# Mutating a minibinder against ScpB

A tyrosine stands amid the leucines and isoleucines of a helical surface on ScpB, a subunit of the SMC-Scp complex from Candidatus Uhrbacteria. This surface is the target of a 73-residue minibinder. None of the binders here has been made or assayed, and every structure and binding effect is a prediction.

Target sequence: MNIPTRNLEAILFAAGKPMTKKQLQRVLSIDDASLREVLDQIAQHLNTEGSGVRLFESALDVALVTNPDAADVVRDVLQKDVTGELTKPSIETLAIIAYRGPITKPELEQVRGVNCSLILRNLLIRGLIEEISEKRTVTYVVSMEFLQHMGYDRVDILPDYVALHEHALLSALMKQEG

Starting binder: MRTIEERFRNPENRRKILQYALAFALVRRYESFSPEEREELRDLLRVIGFKDEEVAGAPDYDAFRELVRARLR

In the starting model, the binder's helix 2 lies along the target's Ile91, Ala95, Ile96 and Tyr99, while helix 3 covers the target's Leu164 and Leu169. Throughout, residues numbered up to 73 belong to the binder and higher numbers to the target. Each mutant is built from and compared with the parent sequence, meaning the best design so far.

## 1. R15P + F24L

With R15P + F24L, predicted binding is stronger. Both positions lie in helix 2. Pro15 only grazes the target's Tyr152 and Pro159, as the arginine did, and Leu24 rests against Glu92 just as the phenylalanine did. These contacts do not explain the gain, and neither mutation can be credited alone. The mutant becomes the parent sequence.

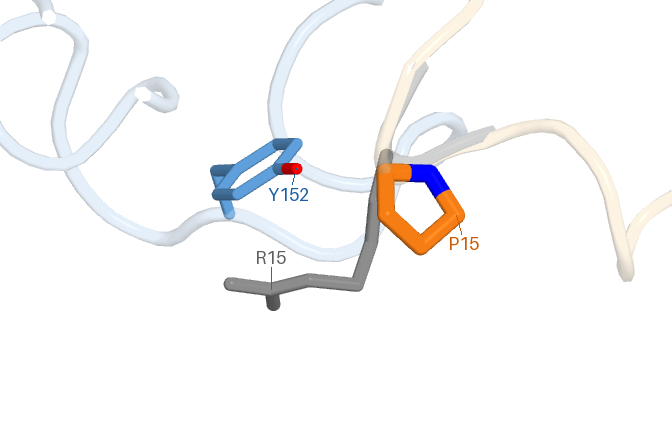
R15P near the target's Tyr152, with the old side chain in gray, the new one in orange and the target in blue. Dashes in these pictures mark polar contacts in a single prediction; the text follows the consensus of the predictions, so the two can differ.

## 2. A25Y + E40Q

The pair A25Y + E40Q comes out behind in the prediction. In helix 2, Ala25 fits against Glu92 and Ile96; tyrosine keeps those neighbors and adds hydrogen bonds to the backbone of Val111 and Arg112. In helix 3, Gln40 stays on Leu169 and also meets Ala168. Elsewhere, however, Gln19 loses its hydrogen bonds and Leu22 leaves Leu164. The large ring may be displacing helix 2, though the pairing prevents a firm attribution. Neither mutation is kept.

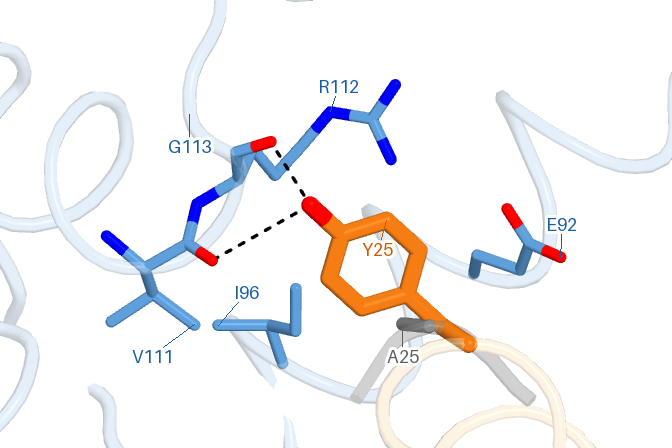
A25Y among the target's Glu92, Ile96, Val111 and Arg112.

## 3. R9Q

R9Q leaves predicted binding about the same. In the parent sequence, Arg9 of helix 1 merely brushes Thr83 and Gly84, and glutamine is similarly loose beside Gly84 and Glu85. There seems to be little here to lose, and the parent sequence stands.

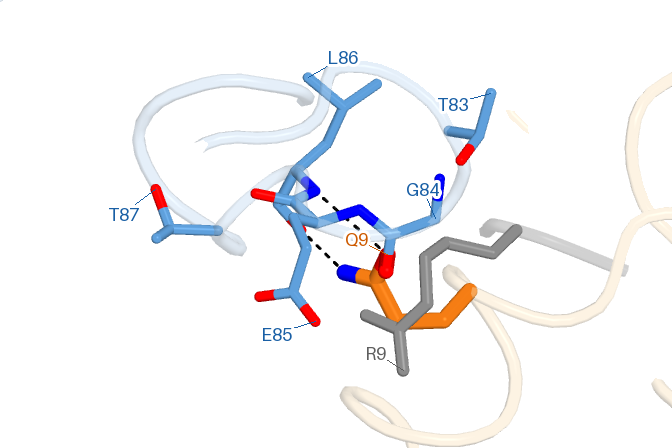
R9Q beside the target's Thr83, Gly84 and Glu85.

## 4. E5D

E5D makes no clear difference in silico. Glu5, in helix 1, leans on Lys88 and forms a salt bridge with it. The shorter aspartate gives that up and sits near the like-charged Glu85. New hydrophobic contacts, including Ile4 with Phe146 and Phe8 with Met150, may compensate, or the bridge may be worth little. Glu5 stays.

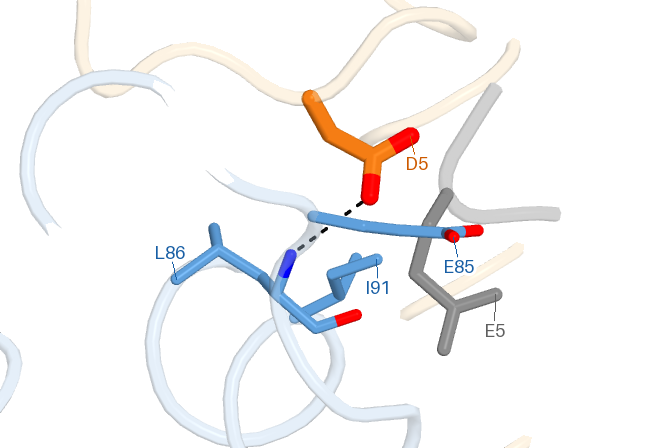
E5D near the target's Glu85, Leu86 and Ile91, with the old binder overlaid on the new pose.

## 5. L41W

The L41W mutant draws level with the parent sequence in the prediction and is not adopted. Leucine and tryptophan both lie against Leu169 from helix 3. The larger ring appears to fit, but it finds no additional partner on the target.

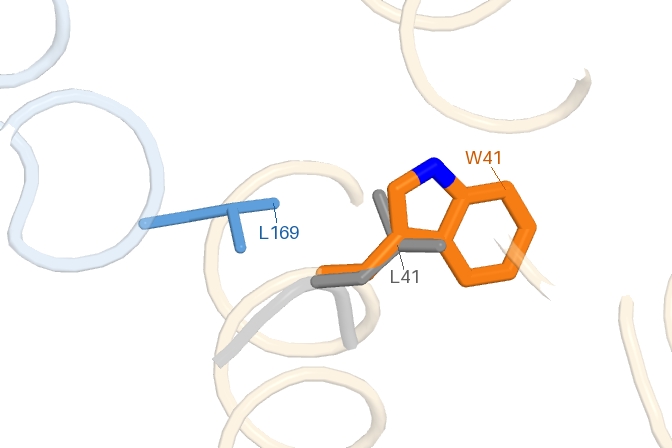
L41W against the target's Leu169.

## 6. R29L + E40Y

R29L + E40Y is predicted to impair binding severely. Arg29, in helix 2, hydrogen-bonds to the backbone of Gln110 and Val111 and lies along Arg112 and Gly113. Leucine has no side-chain donors and is left touching only Val111. Tyr40 keeps the Leu169 contact and adds Ala168, while Leu18 and Leu22 lose Leu158 and Leu164, respectively. The missing hydrogen bonds are a plausible cause, although E40Y may contribute. Both mutations are dropped.

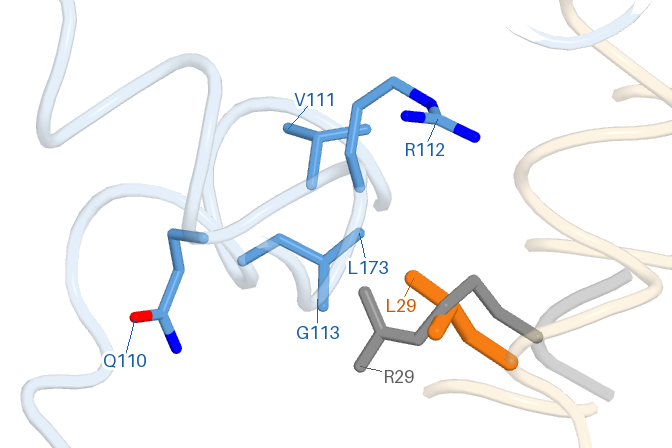
R29L beside the target's Gln110, Val111, Arg112 and Gly113.

## 7. A21M

A21M underperforms in silico. Ala21 sits in helix 2 against Ile91, and methionine extends that contact to Lys88 and Glu92. Meanwhile, Leu18 trades Leu158 for Met150. A likely reading is that alanine lets the two helices approach closely and a longer side chain disturbs their fit, even though it touches more of the target. Ala21 stays.

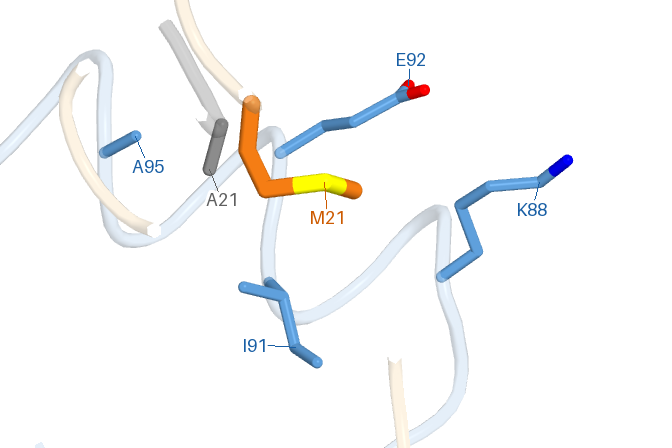
A21M facing the target's Lys88, Ile91, Glu92 and Ala95.

## 8. E37V

Predicted binding holds steady with E37V. Glu37, in helix 3, lies on Leu169 and hydrogen-bonds to Gln176, whereas valine only skims these residues and Leu173. Phe33 also loses its contact with Leu169. The hydrogen bond appears dispensable, perhaps because water can replace it, but valine offers no reason to change the parent sequence.

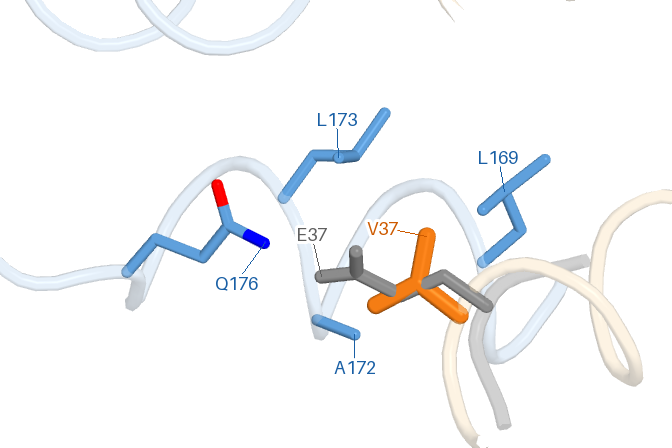
E37V near the target's Leu169, Leu173 and Gln176.

## 9. R14K

R14K is neutral in the prediction. Like the arginine, Lys14 of helix 2 hydrogen-bonds to the backbone of His149 and rests on Met150. Both side chains offer a long hydrocarbon stem tipped with a donor, which probably makes them interchangeable here. Arg14 is retained.

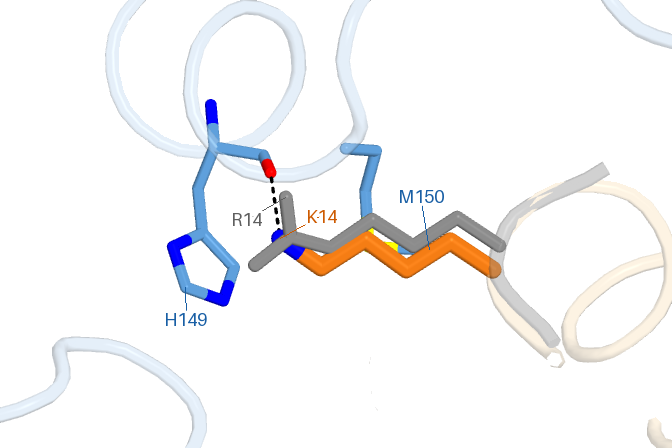
R14K next to the target's His149 and Met150.

## 10. R71K

For R71K, the prediction is essentially unchanged. Neither residue makes a lasting contact with the target from this position in helix 5, and the swap preserves the charge. The parent sequence remains as it is.

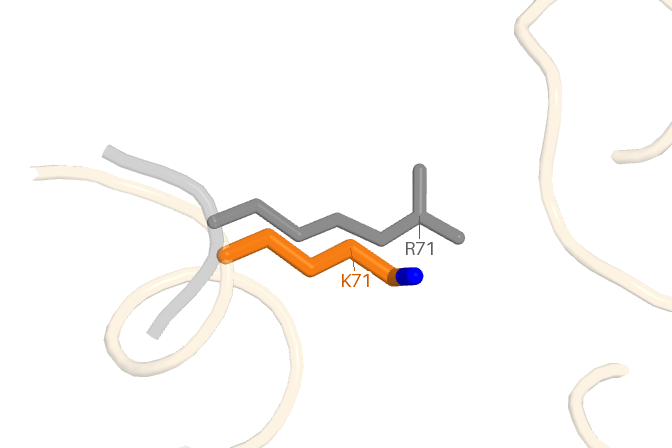
R71K, with no target residue close enough to be drawn.

## 11. L26F + R29D

L26F + R29D brings a large predicted loss. In helix 2, Leu26 nestles against Leu169 and Leu170; phenylalanine keeps Leu170 but exchanges Leu169 for Val111 and Leu173. Asp29 loses every steady contact the arginine had. A short, negative side chain is a poor partner for backbone carbonyl oxygens, so this fits with mutant 6, although the effect of Phe26 cannot be separated out. Neither mutation is carried forward.

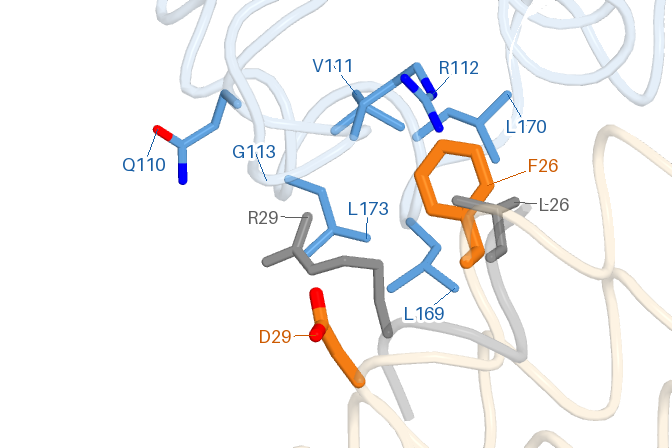
L26F and R29D near the target's Gln110 to Gly113, Leu169, Leu170 and Leu173.

## 12. E5Y + R29Q

Predicted binding is weaker with E5Y + R29Q. Tyr5 gives up the salt bridge and lies against Lys88 and Ile91. Gln29 hydrogen-bonds to the backbone of Val111, Arg112 and Gly113, but no longer to Gln110. Keeping a donor may explain why the loss is milder than with leucine or aspartate, while the missing charge and reach may explain why there is a loss at all. Tyr5 could also be responsible, and the pair is set aside.

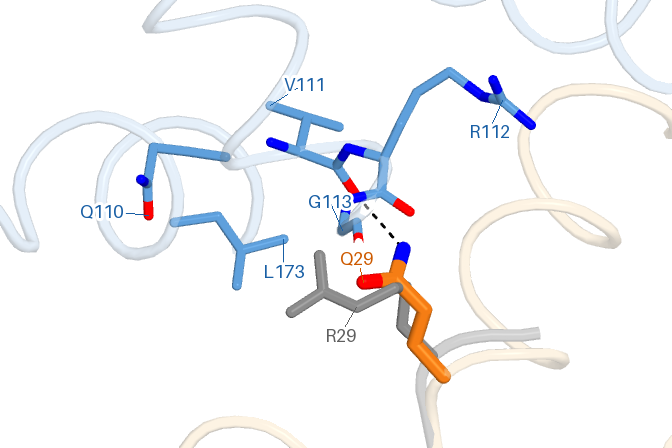
R29Q beside the target's Gln110, Val111, Arg112 and Gly113.

## 13. E5G

E5G yields neither a predicted gain nor a loss, and is not kept. Glycine removes the side chain altogether, and with it the contact and salt bridge with Lys88. Together with E5D, this suggests that the bridge from position 5 contributes little. It also shifts suspicion in mutant 12 toward R29Q, although a bulky Tyr5 could carry its own cost.

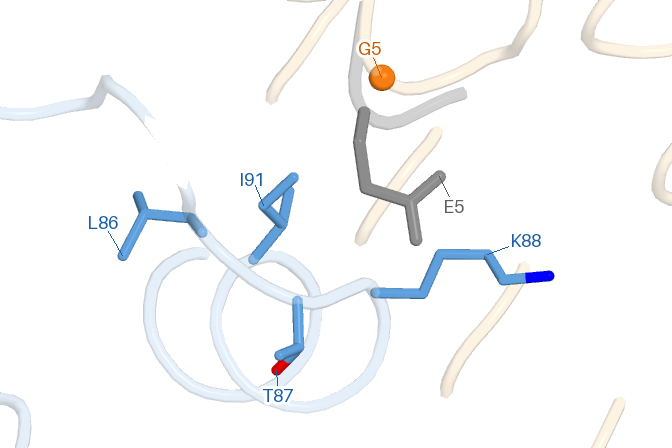
E5G near the target's Leu86, Thr87, Lys88 and Ile91.

## 14. R65E

R65E comes out ahead in the prediction. Arg65, in helix 5, has no stable target contact in the parent sequence, and in the starting model it sits near the like-charged Lys88. Glutamate settles against that lysine and forms a salt bridge. Reversing the charge probably removes a repulsion as well as adding an attraction, which could be why this position matters more than position 5. Glu65 joins Pro15 and Leu24 in the new parent sequence.

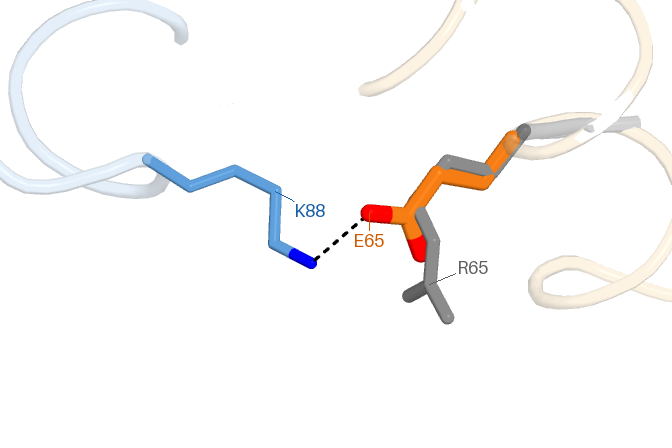
R65E beside the target's Lys88.

## 15. Q19N

With Q19N, predicted binding is much as before. Gln19, in helix 2, lies against Tyr99 and Pro159 and hydrogen-bonds to Asp160 and the Pro159 backbone. The shorter asparagine loses Pro159 but keeps Tyr99 and Asp160, which may be enough, especially as Phe8 gains contacts with Leu86 and Met150. The parent sequence keeps Gln19.

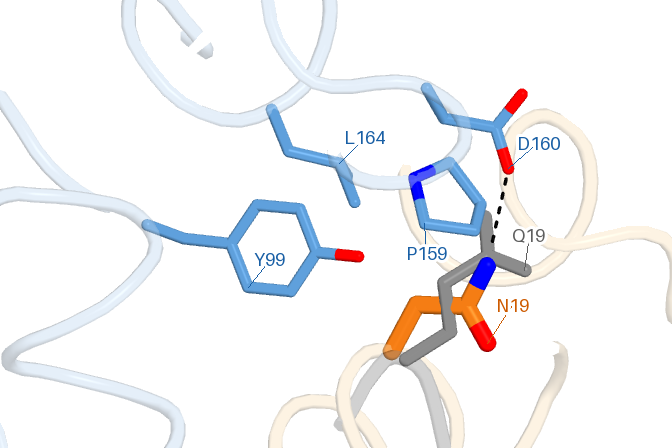
Q19N among the target's Tyr99, Pro159, Asp160 and Leu164.

## 16. R28Y

R28Y performs on a par with the parent sequence in silico. Arg28, in helix 2, forms a salt bridge with Glu92, whereas tyrosine finds no steady partner. Nearby, Leu24 slips off Glu92 and Ala25 off Ile96, while Phe8 and Arg14 gain contacts. Either those gains offset the losses or the bridge matters little. Arg28 is retained.

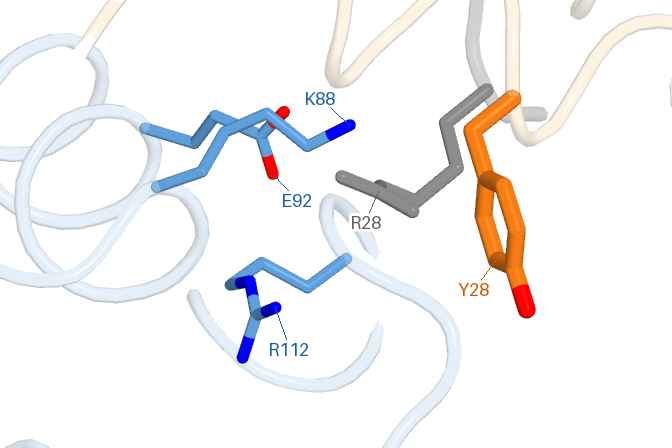
R28Y near the target's Lys88, Glu92 and Arg112.

## The best design

Mutant 14, carrying R15P + F24L + R65E, is the best overall. It is predicted to bind more strongly than the starting binder, and its interface is modelled with confidence.

Final binder: MRTIEERFRNPENRPKILQYALALALVRRYESFSPEEREELRDLLRVIGFKDEEVAGAPDYDAFEELVRARLR

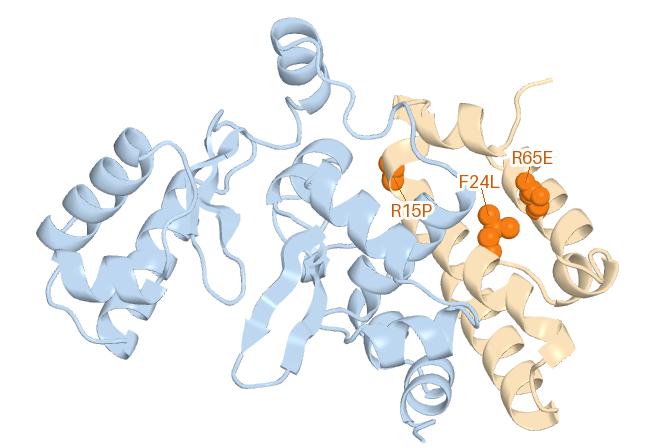
The whole final complex, with the target in pale blue, the binder in pale orange and the mutated side chains as orange spheres.

## What ScpB wants from a binder

The predictions favor a hydrophobic core supplied by helices 2 and 3. The binder's Leu18 meets Ala95, Phe146 and Leu158, and Leu22 meets Ile96, Tyr99 and Leu164. Leu26, Phe33, Leu41, Leu44 and Ile48 cover the patch formed by Leu164, Leu169, Leu170 and Leu173. Most of these were never mutated, so their importance is inferred from the models. Alanine is preferred to methionine at position 21, and a small residue probably suits position 25 too.

Around that core, the predictions favor glutamate at position 65, facing Lys88, and arginine at position 29, donating hydrogen bonds to the backbone of Gln110 and Val111. Every mutant lacking Arg29 shows a predicted loss, though each carries a second mutation. Pro15 and Leu24 are favored as a pair, for reasons the contacts do not reveal. Position 14 accepts either long basic residue and position 19 either amide, while the tested single mutations at 5, 9, 28, 37, 41 and 71 change little.

The models argue against bulk where the helices meet closely, a positive charge at position 65, and a nonpolar or acidic residue at position 29. They also caution against judging a mutation by its new contacts alone, since a side chain can touch more of the target and still weaken predicted binding.